The target is a copper amine oxidase N-terminal domain-containing protein from Paenibacillus, possibly a single domain of it: MKNRLFTFVALGVILSGTLIYGNFNIGNSTTVLAKSQDIQDMTVQVQHETVYINDLSDLNGELQIKADEIEWYEGEEANTVFVEQEPNAGIDYAPDGYYIVNEQETNETLKIADDATVTVQIYDRTGDIKDIDIQWDEEISLDKFAELYGDTTNMDMSVFPYHLTIENGEVTQIVQQYIP

The starting design is a 72-residue minibinder: QIRPRSYLKGYRFDPTLALIFYINFYKEYKDEVTAEEVYEVFKRVLEKYSDKVSKEKAEELLKLFKKILKEL

The two are predicted to dock like this:
Amino acid sequence: MKNRLFTFVALGVILSGTLIYGNFNIGNSTTVLAKSQDIQDMTVQVQHETVYINDLSDLNGELQIKADEIEWYEGEEANTVFVEQEPNAGIDYAPDGYYIVNEQETNETLKIADDATVTVQIYDRTGDIKDIDIQWDEEISLDKFAELYGDTTNMDMSVFPYHLTIENGEVTQIVQQYIP
Amino acid sequence: QIRPRSYLKGYRFDPTLALIFYINFYKEYKDEVTAEEVYEVFKRVLEKYSDKVSKEKAEELLKLFKKILKEL
């Protein structure tokens, strides 16, 4: 009578890379920088946003995205926000180890800098769905990312959140957030 | 106590991504779980998100998963 599979399903979503990769993201990108950078850095505008990318297009030789900004919470912040947002759930923690708030969907157009870096965790490398796996923090070119985003045969790259670094109004870093 | 993910308001559920997740879960843990156990979990996930995935698509993905599980 081992319920390891059901335990792993709930913890597997949490452990499938969100907690491991999420600790990286909590410490470096979303919580600290979004809140402190907007207040403190008036001479160089560096913003961090977590978004769904709803469109990636090439206009006049320059890549741009349509971004839906979301609130992305991990760890204890996710537990706090989950309890606030789901008071009738009957549990006092975020069961997936993260929580997304997207009460007002937006559609912000952001230009991608020509030298922007792209880091992905998972994509279709072979064309065979059973071979798709996670390879953490793979750097790819912006052109490769545009190609992957446009090919939904085995994986729709738009279903993931992306952590953006925005410098002086342009996206300079795109990091795929893996969630299953 | 496991809660269904329907409480995640901003989550974009994708049934094919869920399939990919459980394929990889089985590959890694097949010494500890059976294919039948993983199949049934994926089926319950698709049932939980039945408002976001058509019955026809769910049946298609379940057939594909069963085929893949036999190959692994």
């Amino acid at each position: 009578m081992k319920n390891r599979l059901f335990t792993f399903v709930a913890l597997g979503v949490i452990l499938s890379g969100t907690l491991i990769y999420g600790n990286f993201n909590i410490g470096n990108s979303t919580t600290v920088l979004a809140k402190s950078q907007d207040i403190q850095d008036m001479t160089v505008q560096v913003q961090h946003e977590t978004v769904y990318i709803n469109d990636l297009s090439d206009l006049n030789g320059e890549l741009q995205i349509k971004a839906d900004e979301i609130e992305w919470y991990e760890g204890e912040e996710a537990n706090t926000v989950f309890v606030e947002q789901e008071p009738n759930a009957g549990i006092d923690y975020a069961p997936d180890g993260y929580y997304i708030v997207n009460e007002q969907e937006t559609n912000e157009t952001l230009k991608i800098a020509d030298d922007a870096t792209v880091t992905v965790q998972i994509y279709d490398r072979t064309g065979d769905i059973k071979d798709i796996d996670i390879q953490w923090d793979e750097e790819i070119s912006l052109d490769k990312f545009a190609e992957l985003y446009g090919d939904t045969t085995n994986m729709d790259m738009s279903v993931f959140p992306y952590h953006l670094t925005i410098e002086n109004g342009e996206v300079t870093q795109i990091v795929q957030q893996y969630i299953p | 106590q496991i809660r269904p993910r329907s409480y995640l308001k901003g989550y974009r559920f994708d049934p094919t991504l869920a399939l990919i997740f459980y394929i990889n879960f089985y590959k890694e843990y097949k010494d500890e779980v059976t294919a039948e156990e993983v199949y049934e979990v994926f089926k319950r996930v698709l049932e939980k998100y039945s408002d976001k995935v058509s019955k026809e698509k769910a049946e298609e993905l379940l057939k594909l998963f069963k085929k893949i599980l036999k190959e692994l």

The site combines strand residues of the target (Tyr52, Asn54 and Tyr98 to Ile100), a nonpolar group (Val159, Phe160, Ile179 and Pro180) and the segment from Ile129 to Asp133. The binder's N-terminal loop runs past the strands, its first helix spans the other two regions, and its third helix reaches target Lys130.

All structures and effects described here are computed predictions, plausible but untested by experiment. Each step is compared with the working design, the best variant up to that point, and every edit is in the binder.

## Step 1: Tyr11

Tyr11 to Ala is predicted to improve binding and is carried forward. The loop tyrosine rests against target Ile179 and hydrogen-bonds to the Pro180 backbone, whereas alanine only grazes target Tyr52, Tyr98 and Ile100. The binder repositions: its Tyr7 trades target Phe82 and Glu86 for a backbone hydrogen bond to Asp96, while binder Arg3 and Arg5 reach target Pro95 and Pro180, respectively. A small side chain may let the loop settle more favorably.

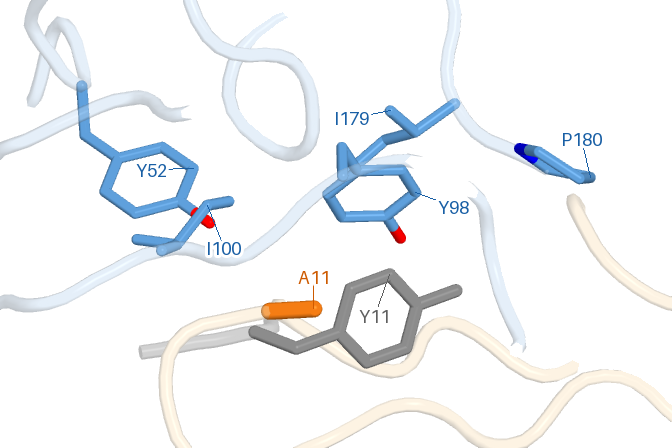
Tyr11 to Ala, with the old side chain gray, the new one orange, and target Tyr52, Tyr98, Ile100, Ile179 and Pro180 blue. In every panel, a dashed line is a polar contact in that particular model; the text counts only contacts that most of the models share.

## Step 2: Arg12 and Lys27

Arg12 to Met together with Lys27 to Asp gives a large predicted loss. In the working design, loop residue Arg12 lies against target Tyr52 and hydrogen-bonds to Tyr52, Asn54 and the Ser158 backbone. Binder Lys27, in the first helix, bonds to the backbone of target Lys130. The variant cannot be placed reliably, so its contacts are unknown, and the loss cannot be assigned to either edit.

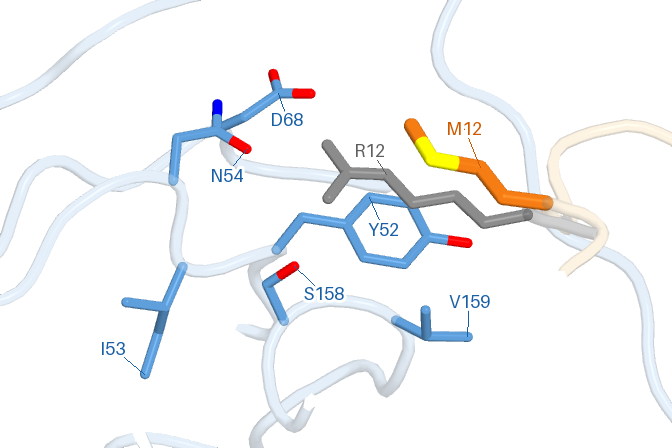
Arg12 to Met, with the variant superimposed on the earlier design's pose, near target Tyr52, Asn54 and Ser158.

## Step 3: Phe21

Phe21 to His leaves predicted binding essentially unchanged, and phenylalanine stays. Either ring at this first-helix position meets target Pro180, which suggests that a flat side chain can serve here even when it is smaller and more polar.

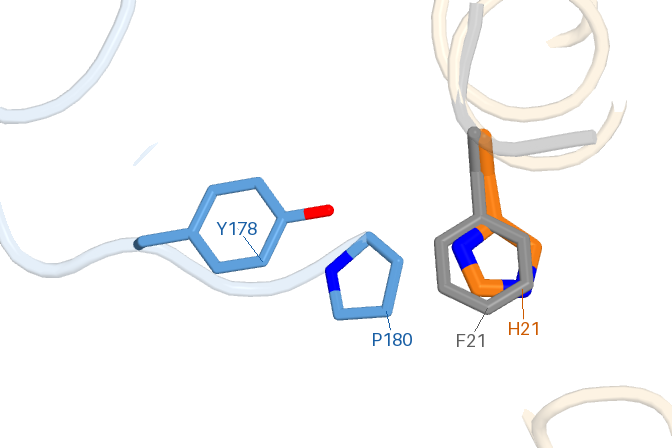
Phe21 to His, beside target Tyr178 and Pro180.

## Step 4: Arg12

For Arg12 to Tyr, the predicted effect is negative. The binder adopts a different pose, in which tyrosine leans on target Val159 and makes none of arginine's hydrogen bonds to target Tyr52, Asn54 and Ser158. A rigid ring is probably a poor substitute for a flexible chain tipped with hydrogen-bond donors.

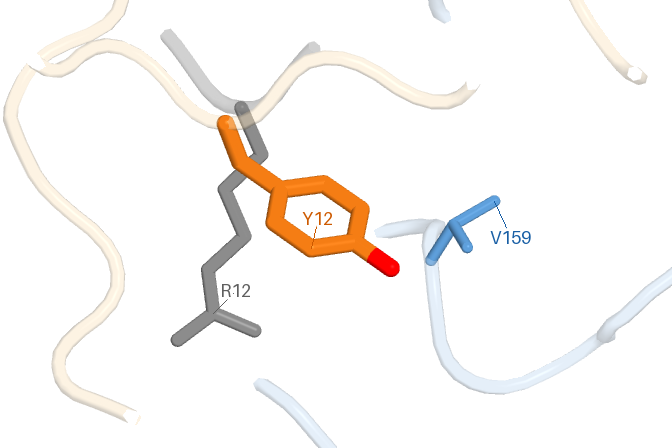
Arg12 to Tyr near target Val159, with the old binder superimposed on the new pose.

## Step 5: Leu17

Leu17 to Gln is predicted to be neutral and is not retained. Leucine, in the first helix, contacts target Phe160. Glutamine keeps that contact, adds target Val159 and hydrogen-bonds to the Ile179 backbone. The new bond may simply repay the cost of moving an amide from water into nonpolar surroundings.

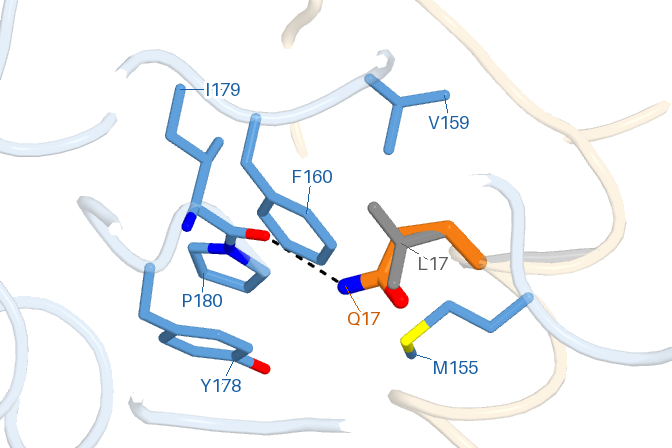
Leu17 to Gln near target Val159, Phe160 and Ile179, with the old binder overlaid on the new pose.

## Step 6: Ser6 and Thr16

Ser6 to His with Thr16 to Asn yields a predicted gain, and both enter the working design. In the loop, serine's hydrogen bonds to target Asp96 give way to a marginal histidine contact. In the first helix, threonine only skims target Ile129 and Asn154, while asparagine bonds to the Asn154 backbone.

The amide's longer reach may help, but neither edit is tested alone. Binder Arg3, Tyr7 and Arg12 also lose hydrogen bonds, so the contacts explain the gain only in part.

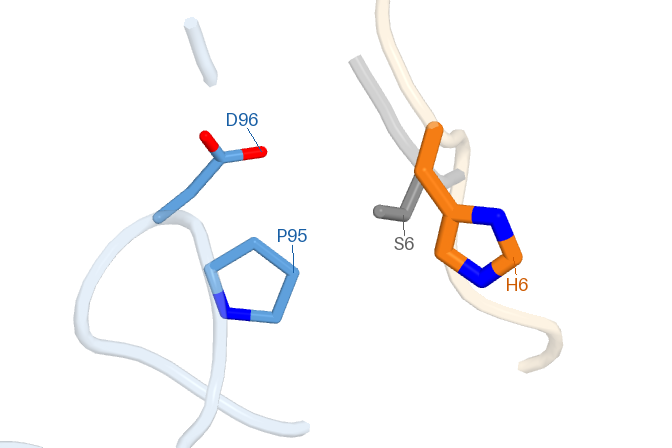
Ser6 to His, beside target Pro95 and Asp96.

## Step 7: Arg12

Arg12 to Tyr, applied to the updated working design, is predicted to impair binding. Arginine contacts target Tyr52 and Val159 and bonds to Asn54 and the Ser158 backbone; tyrosine finds no consistent partner. As the binder moves, its Arg5 leaves target Pro180 and its Leu8 leaves target Tyr99. A new salt bridge from binder Glu71 to target Lys130 apparently does not compensate.

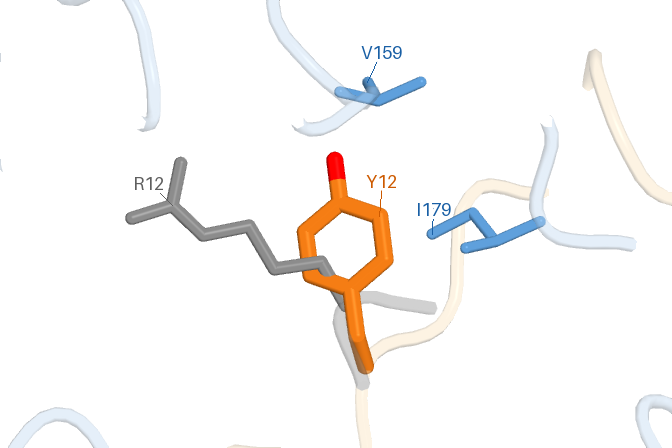
Arg12 to Tyr near target Val159 and Ile179, with the old binder aligned to the new pose.

## Step 8: Ile68

Ile68 to Met produces a large predicted loss. Both side chains reach from the third helix to target Lys130, but the binder is displaced, separating its Ile20 from target Ile129 and its Ile23 from target Lys130. Branched isoleucine may brace the helices against this segment better than flexible methionine does.

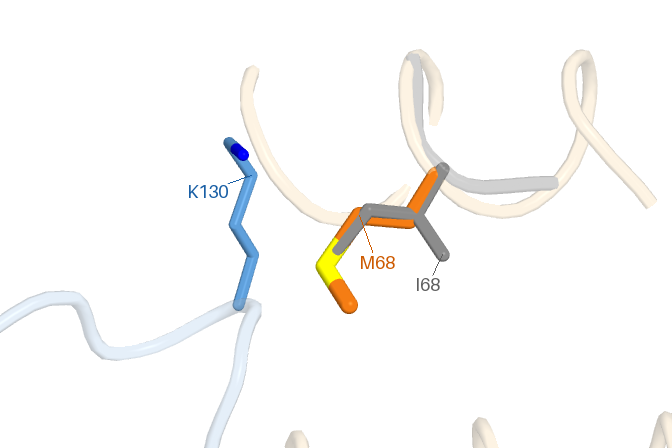
Ile68 to Met beside target Lys130, with the old binder overlaid on the new pose.

## Step 9: Ile20

The predicted effect of Ile20 to Thr is strongly negative. This first-helix isoleucine lies against target Ile129 and Ile132, whereas threonine keeps only Ile132. The binder moves, and its Asn16 loses the bond to target Asn154. Threonine is similarly branched but smaller and polar, so reduced hydrophobic coverage is a likely cause.

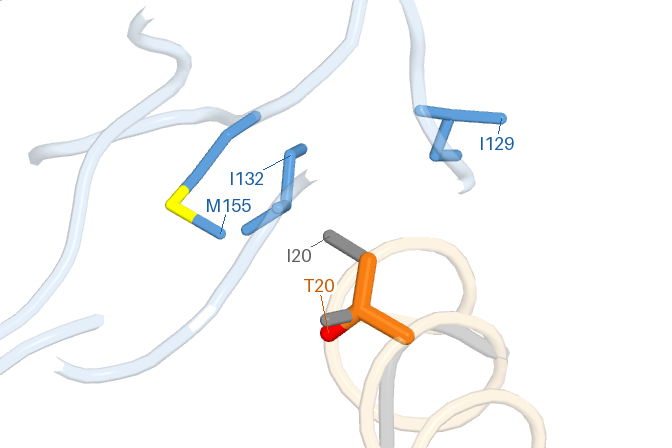
Ile20 to Thr near target Ile129, Ile132 and Met155, with the old binder superimposed on the new pose.

## Step 10: Asp14

Asp14 to Trp is predicted to impair binding severely. The loop aspartate touches target Val159 and sits close to the similarly charged Asp156. Tryptophan removes that charge pairing and spreads across target Asn154, Met155, Asp156 and Val159, but binder Asn16 loses its bond to Asn154. Despite its broader contact, the bulky ring may disturb the fit at the start of the first helix.

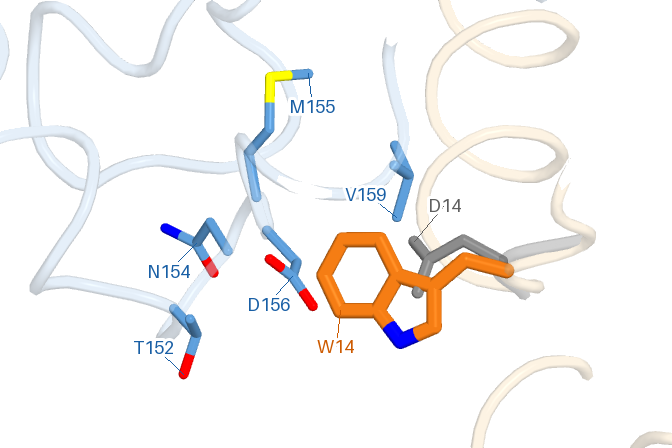
Asp14 to Trp, with target Asn154, Met155, Asp156 and Val159.

## Step 11: Arg5 and Arg12

Arg5 to Val with Arg12 to Lys makes no appreciable predicted difference, and neither is kept. Valine stays against target Pro180 but gives up arginine's hydrogen bond there and its salt bridge to target Asp96. Lysine preserves the contacts with target Tyr52, Asn54, Ser158 and Val159, consistent with a preference for a long, positive side chain. Elsewhere, binder Phe25 and Tyr29 reach target Phe6, so opposing effects may cancel.

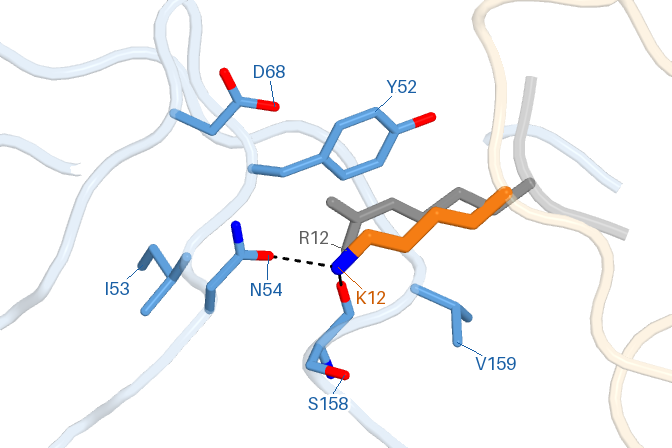
Arg12 to Lys, with target Tyr52, Asn54, Ser158 and Val159.

## Step 12: Arg12

Arg12 to Glu results in a predicted loss. Arginine's network with target Tyr52, Asn54, Ser158 and Val159 disappears, and glutamate forms no lasting contact in the adjusted pose. A carboxylate cannot donate a hydrogen bond to a backbone carbonyl, and nearby target Asp68 may also disfavor its charge.

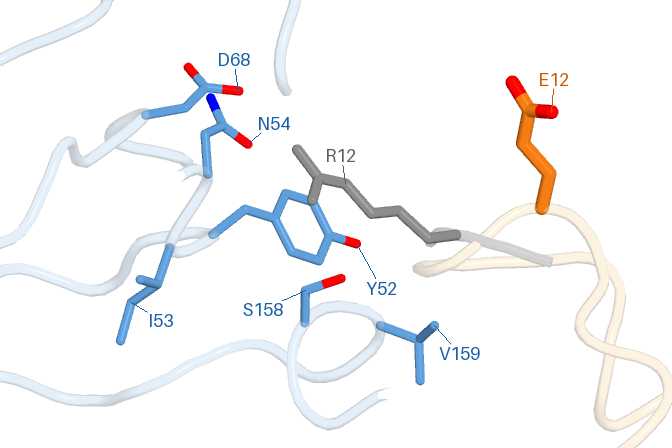
Arg12 to Glu, with target Tyr52, Asn54, Asp68 and Ser158.

## Step 13: Ile23

With Ile23 to Tyr, the predicted effect is negative. Both residues contact target Lys130 from the first helix. Binder Leu19 gains a contact with target Ile129, but binder Lys27 loses its hydrogen bond to the Lys130 backbone. The larger side chain may fit this segment less well than compact isoleucine.

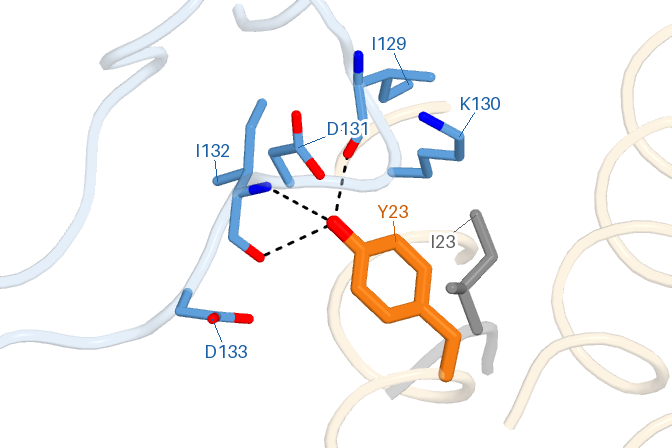
Ile23 to Tyr, alongside target Ile129 through Asp133.

## Step 14: Phe21

Phe21 to Trp has a neutral predicted effect and is set aside. In the current working design, phenylalanine only brushes target Tyr178. Tryptophan reaches target Pro180, while binder Arg5 loses its hydrogen bond to that residue, possibly an even exchange. As with histidine, ring size seems to matter little.

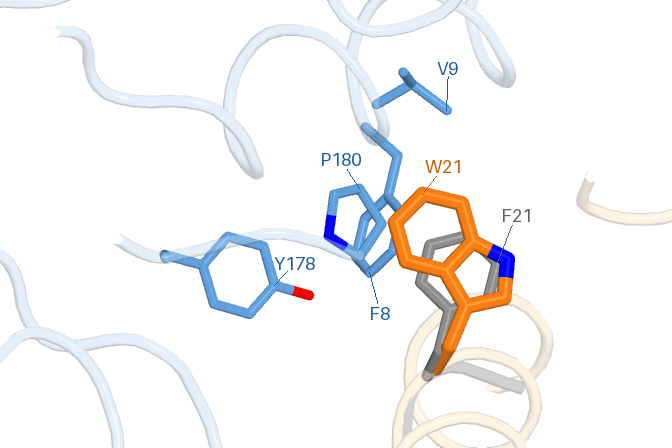
Phe21 to Trp, with target Phe8, Val9, Tyr178 and Pro180.

## Step 15: Arg5

Arg5 to Pro brings a predicted gain and joins the working design. Proline remains against target Pro180, without arginine's hydrogen bond there or its salt bridge to target Asp96. The binder resettles: its Arg3 meets target Thr7, its His6 backbone bonds to target Asp96, and its Leu8 reaches target Ile100, although its Gly10 loses a bond to target Tyr52. Proline restricts the backbone and may favor a loop shape that suits these neighbors.

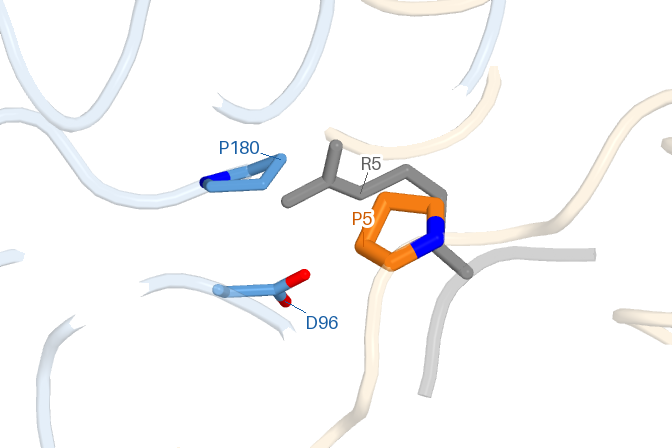
Arg5 to Pro near target Asp96 and Pro180, with the old binder aligned to the new pose.

## Step 16: Leu17

After Leu17 to Ile, predicted binding is about the same, so leucine remains. Isoleucine keeps leucine's contacts with target Phe160 and Pro180 and adds Met155 and Val159. Binder Arg3 and Tyr29 meanwhile part from target Thr7 and Val9, which may offset the extra local packing.

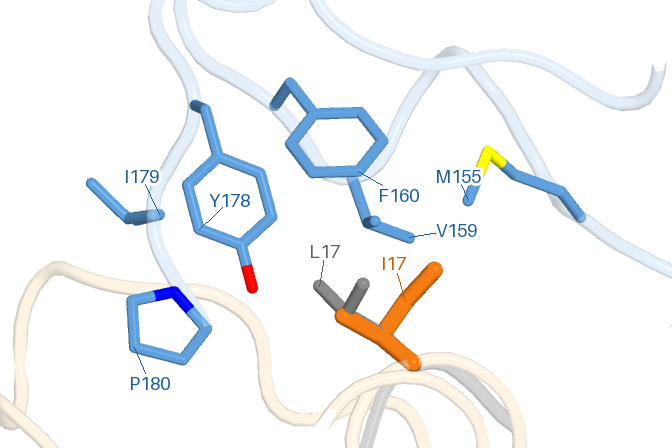
Leu17 to Ile, with target Met155, Val159, Phe160 and Pro180.

## Step 17: Ala11

Ala11 to Leu is predicted to impair binding. Alanine makes only faint contact with target Tyr52, Ile100 and Ile179, while leucine rests on Ile179 as the original tyrosine does. Binder Lys9 and Gly10 gain hydrogen bonds, but binder His6 leaves target Phe82 and Glu86, and binder Arg12 loses its backbone bond to target Tyr52. Bulk here again appears to compromise the surrounding loop.

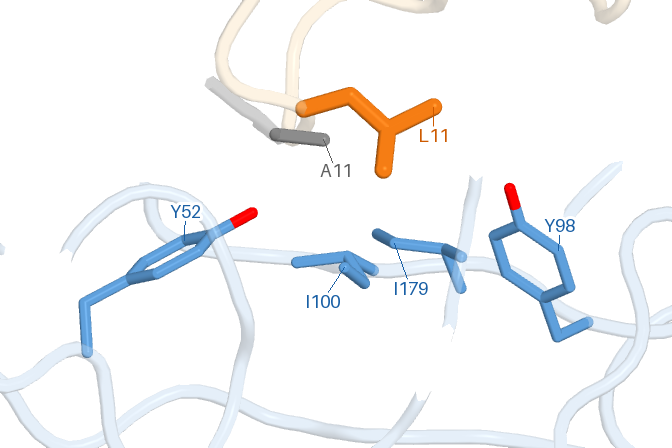
Ala11 to Leu, with target Tyr52, Tyr98, Ile100 and Ile179.

## Step 18: Ile23

Ile23 to Arg gives a predicted loss. Isoleucine's packing against target Lys130 is replaced by hydrogen bonds to the target backbone at Lys130 and Ile132 and a salt bridge to Asp133. In the binder's loop, Arg3, His6 and Leu8 lose contacts. The new polar interactions must compete with water and may be worth less than the compact nonpolar fit they replace.

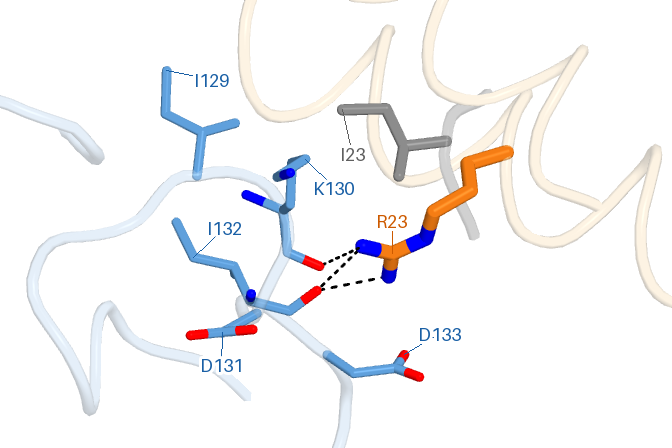
Ile23 to Arg, with target Lys130, Ile132 and Asp133.

## The final design

The best design of the series shows a large predicted gain over the start and carries Arg5 to Pro, Ser6 to His, Tyr11 to Ala and Thr16 to Asn: QIRPPHYLKGARFDPNLALIFYINFYKEYKDEVTAEEVYEVFKRVLEKYSDKVSKEKAEELLKLFKKILKEL

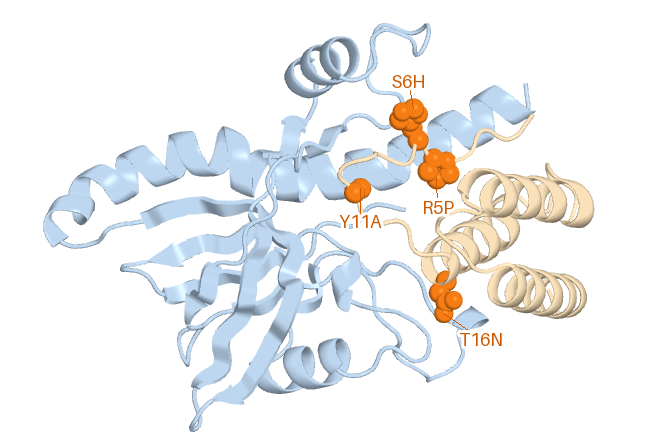
The whole final complex, with the target pale blue, the binder pale orange and side chains that differ from the start as orange spheres.

## What the target favors

Against target Ile129, Lys130 and Ile132, the predictions favor branched, nonpolar side chains, with isoleucine at binder positions 20, 23 and 68. Threonine at 20 and methionine at 68 are especially costly, and tyrosine or arginine at 23 is also unfavorable. Binder Asn24 and Lys27 add hydrogen bonds to this segment's backbone, though their individual contributions are not isolated.

Near target Tyr52, Asn54 and Ser158, the predictions favor a long, positive hydrogen-bond donor at binder position 12: arginine, or possibly lysine, rather than tyrosine or glutamate. The surrounding loop does best with a small residue at 11, proline at 5 and aspartate rather than tryptophan at 14. Binder His6 and Asn16 are supported only as a pair. Positions 17 and 21, facing target Phe160 and Pro180, tolerate the substitutions tried.

Overall, the predictions argue against adding bulk or charge merely to create contacts, since a residue that touches more of the target can cost its neighbors their fit.